# Design review: a minibinder against SETD9

The target is human SET domain-containing protein 9 (SETD9).

Target sequence: MPGRLLRGLWQRWRRYKYRFVPWIALNLSHNPRTLRYVPEESKDKVISDEDVLGTLLKVFQALFLNDFNKQSEILSMLPESVKSKYQDLLAVEHQGVKLLENRHQQQSTFKPEEILYKTLGFSVAQATSSLISAGKGVFVTKGLVPKGAVVSMYPGTVYQKYEPIFFQSIGNPFIFRCLDGVLIDGNDKGISKVVYRSCNGRDRLGPLKMSDSTWLTSEIHNPLAVGQYVNNCSNDRAANVCYQEFDVPAVFPIELKQYLPNIAYSYDKQSPLRCVVLVALRDINQGEELFSNYYTIVS

Starting binder: KVRITIEGSGVDLKAVLKIKQIIDRAIQIADSLGGERYLEIRSSGKTWTVKITVEGLSEEDAERFAEQIRKIAEQLGVKVEVTIE

The two are predicted to dock like this:
Amino acid sequence: MPGRLLRGLWQRWRRYKYRFVPWIALNLSHNPRTLRYVPEESKDKVISDEDVLGTLLKVFQALFLNDFNKQSEILSMLPESVKSKYQDLLAVEHQGVKLLENRHQQQSTFKPEEILYKTLGFSVAQATSSLISAGKGVFVTKGLVPKGAVVSMYPGTVYQKYEPIFFQSIGNPFIFRCLDGVLIDGNDKGISKVVYRSCNGRDRLGPLKMSDSTWLTSEIHNPLAVGQYVNNCSNDRAANVCYQEFDVPAVFPIELKQYLPNIAYSYDKQSPLRCVVLVALRDINQGEELFSNYYTIVS
Amino acid sequence: KVRITIEGSGVDLKAVLKIKQIIDRAIQIADSLGGERYLEIRSSGKTWTVKITVEGLSEEDAERFAEQIRKIAEQLGVKVEVTIE
């Protein structure tokens, strides 16, 4: 009995002791919903990492091809192994200019949310939540979300264990805590916004961006990158999505990294980039608001 | 460009809050002047450094920005290094 109580206290202490002291001291007194916490028993995945990767590649490839005419500067700097994937499309574009000009013009006019719908059969967007006093929420705006679909991504700067998150954590309700202690700061304002942009500028290779920064603006290029506004479930609003952690594999196409709404805080990229996706727990109809099955717990 | 450097050690809550006020104020002022902002926060052991760089300001705006930050830091009792390059 004493050993079990001590072990429980020890686990709680390990989770908070070195990264959350300023955050805990300030936020516990004023906002009990500022720390997202996932119980350790909730580590099972709903879908495979292969299914997550396949969905992201499908969407990001569609977004890239929709803007293909504007990708020429990026393609010119890529290794031949990458450029060869698009040589047939460049040849078709040459023929299209001669024979099918209007196709390329029409393709370049689609909005990102239309590409999402054409690719996955549904679209999502942020809007005023149906919950009183919750501010923003995320809604299915078009189509049907099938059970097990990747429906959104949690954007933000990714902090490895024991990386400093002092000033960013103060008064910040958008910190997502992964099961292993990795943090994602999904705040699109203030210090958090500037930090993300600084990391994005640090990692940029000429015209090639290694992450998406448009989730910080009113004109989002990756329409999945709205997950920080998904509200928690309640007794009156059952969860219809869950969070699922995903490490970006080393083989991820470099030309598609511009759509990842996450960037590592550290210069040293020894660890894979952590992303968090939201996965549908059931079929979700057009017009429904998304609610997550994880609670923010203040300890 | 204007560079603000704040160095410190430990996790004294009062000091952390004062430094956050300077960072928030610097971002707000740079936004009003139209400057591009870069922010780096790093730590090594017990020490930490905050570097804020603002680019794209006129010489007059850069001087005004630097003076405002020095005044805020003095009012809060926080030592900052502000340079214009």

Every structure and shift in binding described here is a computational prediction, not an experimental observation.

## Helix 1 and the surface around target F167

The first mutant carries I19->F, and predicted binding is essentially unchanged. Isoleucine and phenylalanine at this helix 1 position both rest against target F167, so the ring finds no new partner. Binder V11 gains target V21, while binder L17 and S43 lose target I170 and P164, respectively. The starting design remains the incumbent.

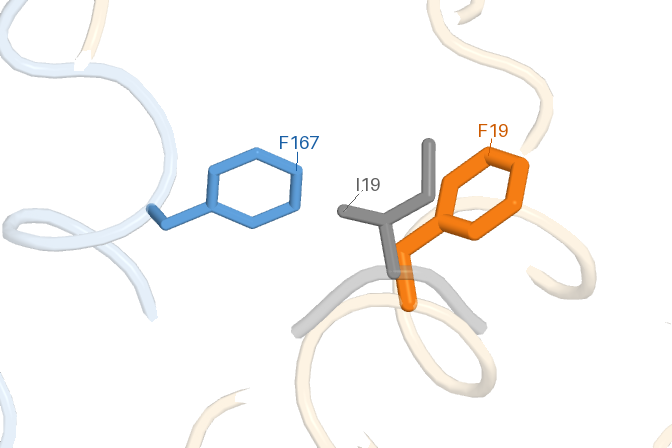
I19->F beside target F167, with the old side chain gray, the new one orange and target residues blue. These views use one predicted model apiece and draw its polar contacts as dashes; the text goes by what most predictions agree on, which may be fewer bonds.

V16->Q, also in helix 1, comes out about level in the prediction. Glutamine keeps valine's contact with target F167 and adds a hydrogen bond to target R33. That bond may only repay the cost of drawing polar groups out of water. The change is not kept.

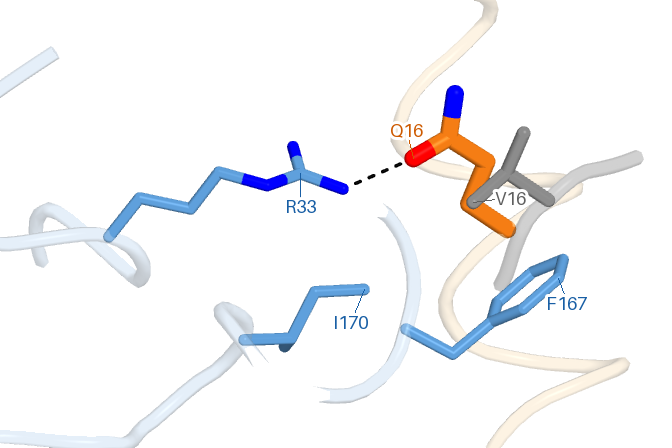
V16->Q with target R33, F167 and I170.

With V16->Y, predicted affinity again holds about steady. Tyrosine touches target V21 as well as F167, while binder L13 moves from target L26 to S29. The extra bulk seems to rearrange contacts without a net benefit, and valine stays.

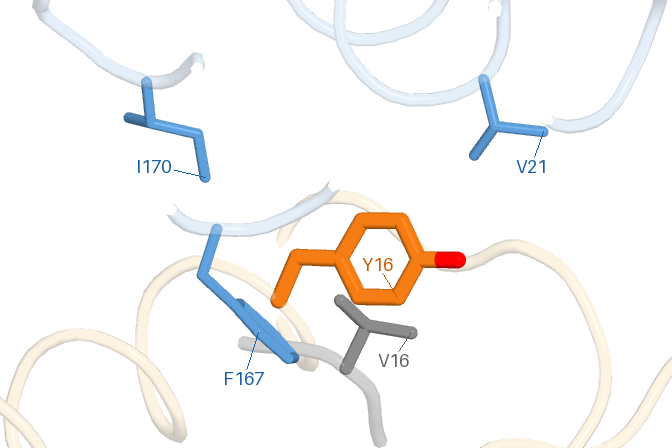
V16->Y among target V21, F167 and I170.

V16->M slightly improves predicted binding and becomes the incumbent. Methionine lies against target F167 just as valine does, so the contacts do not explain the gain. A flexible, unbranched hydrophobic chain may simply fit the ring a little better.

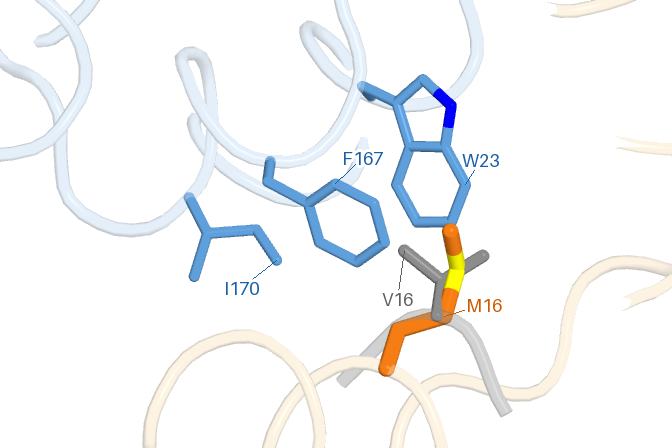
V16->M near target W23, F167 and I170.

I27->A, farther along the helix, leaves the binder far less likely to bind, by the model. Isoleucine covers target I191 and V194, whereas the alanine mutant cannot be placed reliably on the target. A lone methyl group is probably too small for this hydrophobic patch, though the uncertain structure cannot confirm it. I27 is retained.

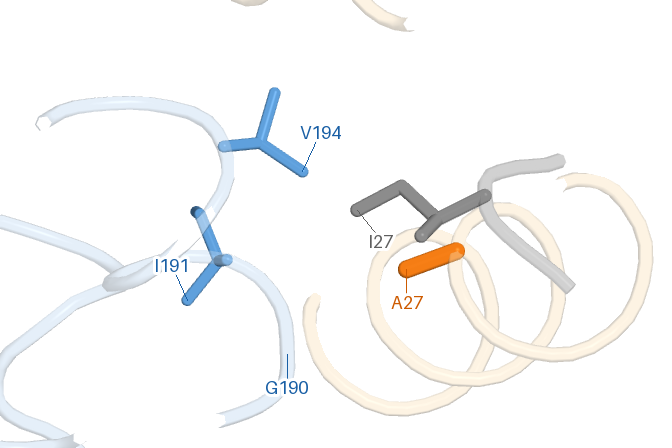
I27->A with target G190, I191 and V194.

For M16->F/Y38->T, predicted binding is probably weaker. Binder F16 keeps target F167 and adds target P22 and I170. On strand 2, binder Y38 only grazes target V194 and S198, and threonine grazes S198 alone. The added contacts bring no evident benefit, but the effects of the two changes cannot be separated. Neither is carried forward.

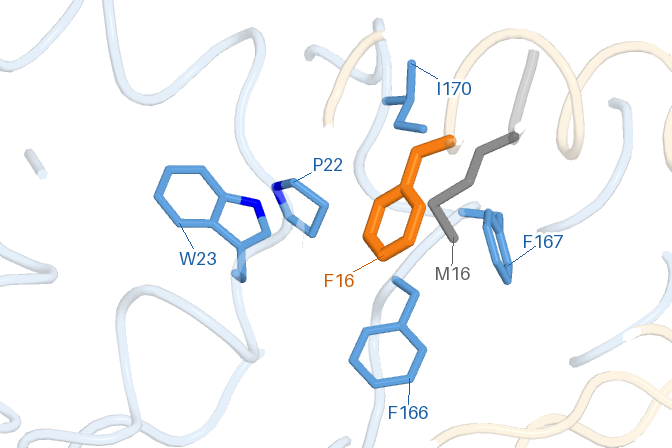
M16->F amid target P22, W23, F166, F167 and I170.

## Strand 2 and the target helix bearing R197

D31->E/R37->V produces a large increase in predicted affinity, and this mutant becomes the incumbent. Binder R37, on strand 2, holds a positive charge close to target R197; valine removes that charge and sits against target V194. On helix 1, binder D31 has no stable partner on the target, while the longer glutamate forms a salt bridge with R197. Trading repulsion for attraction plausibly explains the gain, although neither change is tested alone.

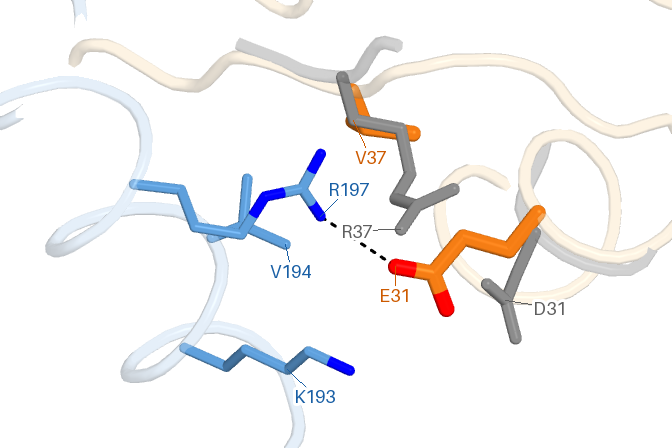
D31->E/R37->V near target K193, V194 and R197, with the old binder overlaid on the new pose.

Y38->T/L39->V comes out behind in the prediction and is set aside. Threonine still meets target S198, and valine preserves leucine's contacts with target I191, V194 and V195, along with the backbone hydrogen bond to S198. Elsewhere, binder M16 loses target F166 as binder W48 gains it, and binder K20 loses target I191. The smaller side chains may fill the interface less snugly. Y38->T has now appeared in two unfavorable pairs, which makes it suspect without isolating it.

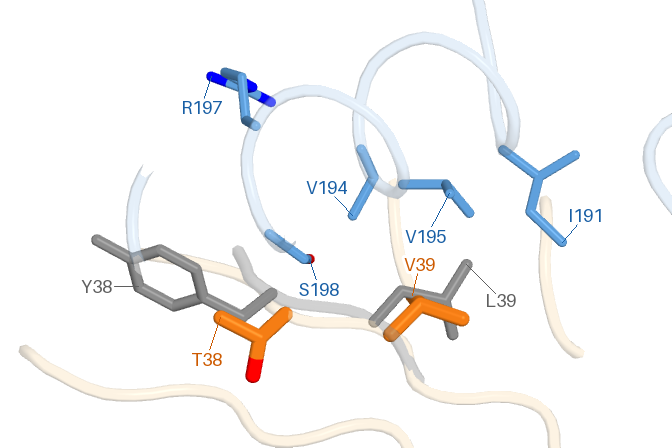
Y38->T/L39->V along target I191, V194, V195, R197 and S198.

Predicted binding is stronger with K20->R/L39->I, and both changes enter the incumbent. On helix 1, lysine leans on target I170 and I191. Arginine instead lies against target F167 and I170 and hydrogen bonds to the backbone of both, a role suited to its several donor groups. Binder I39 keeps all of leucine's contacts. The new hydrogen bonds are an appealing explanation, but a better fit from isoleucine could also contribute.

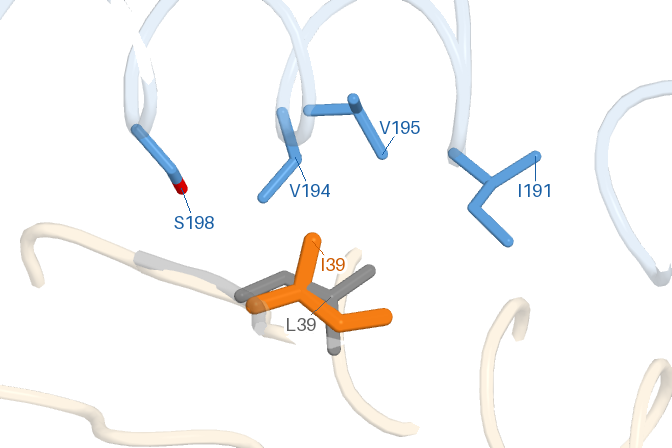
L39->I against target I191, V194, V195 and S198.

I41->Q, farther along strand 2, reduces predicted binding. The backbone hydrogen bond to target Y265 survives, but the side chain exchanges its contact with target F167 for a hydrogen bond to target Q168. Binder L17 also loses target I170. A polar bond appears to be a poor substitute for hydrophobic cover on F167, and I41 stays.

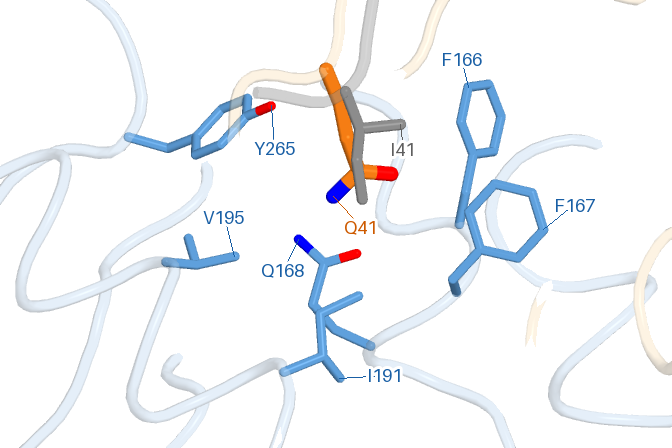
I41->Q surrounded by target F166, F167, Q168, I191, V195 and Y265.

## The loop before helix 1

V11->D gives a slight increase in predicted affinity and is carried forward. Valine touches target V21, whereas aspartate settles against target Y18 and hydrogen bonds to it. Binder L13 also gains target F166, and binder W48 gains target P164. This loop position may have enough access to water to hold a charge at little cost.

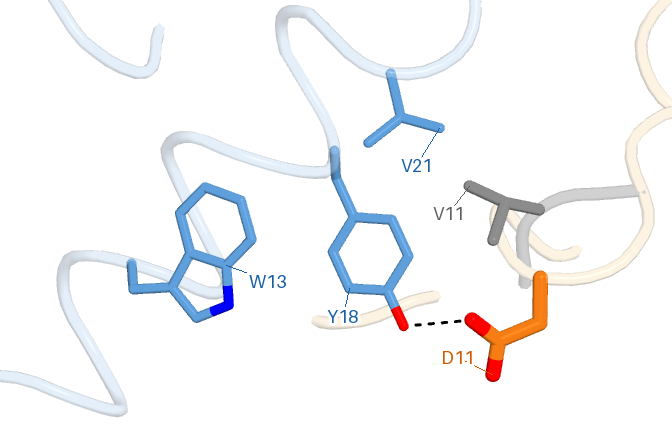
V11->D near target W13, Y18 and V21.

## The hydrophobic center and its strand 2 edge

With I23->F/I41->N, predicted affinity decreases sharply, and the incumbent stands. On helix 1, I23 spans target F167 and I191, while phenylalanine keeps only F167. Binder N41 still hydrogen bonds to target Y265 but lacks isoleucine's backbone bond there and its contact with F167. Binder D11 loses its bond to target Y18, and binder L13 and L17 lose target F166 and I170. The result agrees with I41->Q in disfavoring a polar residue at 41, though the bulky ring at 23 may share the blame.

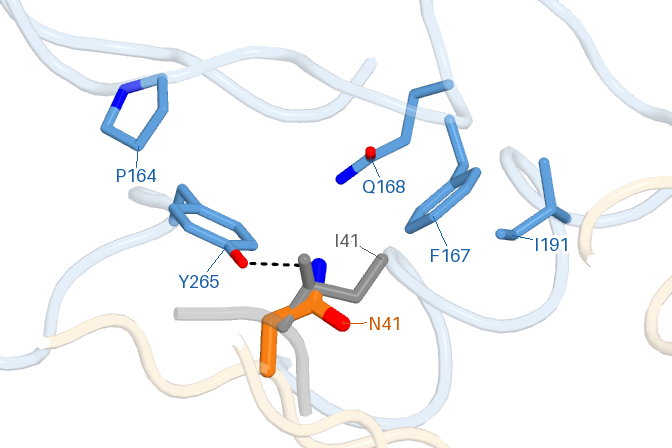
I41->N with target P164, F167, Q168, I191 and Y265.

Y38->H/R42->Y leaves predicted binding about the same and is not adopted. Histidine meets target S198 as tyrosine does, and either residue at binder position 42 only brushes target P164. Binder I41 gains P164, while binder I39 loses target I191 and V195 and binder D11 loses its bond to target Y18. The contacts do not explain why these losses cost so little.

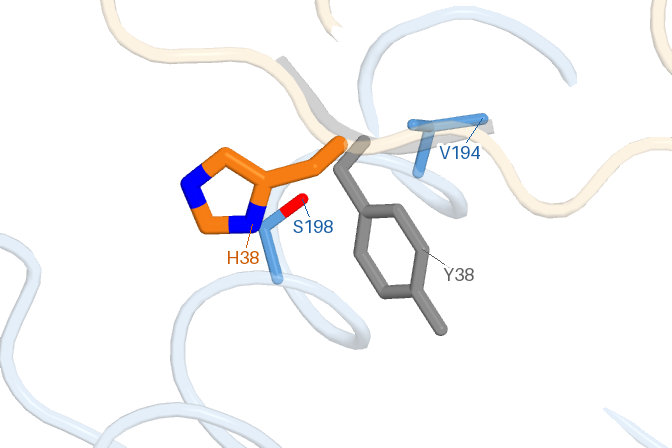
Y38->H beside target V194 and S198.

V37->D comes out roughly even with the incumbent in the prediction, so valine stays. Aspartate keeps the contact with target V194 and adds a salt bridge and a backbone hydrogen bond to target R197. Meanwhile binder D11 trades its bond to target Y18 for a salt bridge with target K17, and binder L13 and L17 leave target F166 and I170. Since valine and aspartate fare alike, avoiding a positive charge at 37 may matter more than giving R197 another acidic partner.

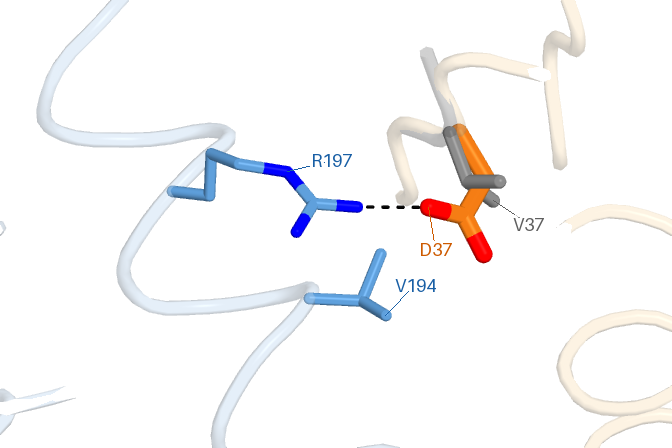
V37->D next to target V194 and R197.

## The whole interface

The best design overall carries V11->D/V16->M/K20->R/D31->E/R37->V/L39->I, and its predicted binding is far stronger than that of the starting binder, with a confidently modelled interface.

Final binder: KVRITIEGSGDDLKAMLKIRQIIDRAIQIAESLGGEVYIEIRSSGKTWTVKITVEGLSEEDAERFAEQIRKIAEQLGVKVEVTIE

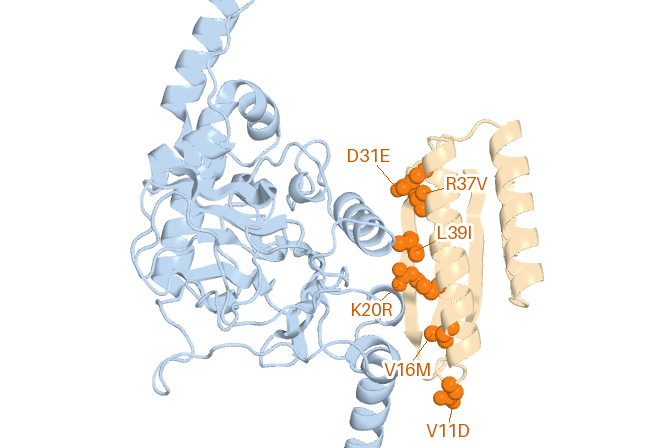
The final complex, with the target pale blue, the binder pale orange and side chains that differ from the start as orange spheres.

The predictions favor hydrophobic cover over two neighboring patches of SETD9. Binder M16, I19, I23, I41, W48 and V50 surround target F167, while binder I23, I27, V37 and I39 cover the patch formed by target I191, V194 and V195. Single changes make the clearest case for substantial aliphatic side chains at binder positions 27 and 41, with a slight preference for methionine at 16. Backbone hydrogen bonds from binder I39 and I41 tie strand 2 to target S198 and Y265.

Around this center, the model favors matched polar groups on the binder: aspartate at 11 facing target Y18, arginine at 20 reaching the backbone of target F167 and I170, and glutamate at 31 with valine or aspartate at 37 near target R197. The support for binder R20 and E31 comes only from paired changes.

The predictions argue against alanine at binder position 27, polar amides at 41 and, by inference, a positive charge at 37. Binder F16, F23, T38 and V39 deserve caution, since they appear only in pairs that fall, or probably fall, behind. Extra bulk or an extra hydrogen bond does not by itself promise stronger predicted binding, especially when it costs hydrophobic contact with target F167.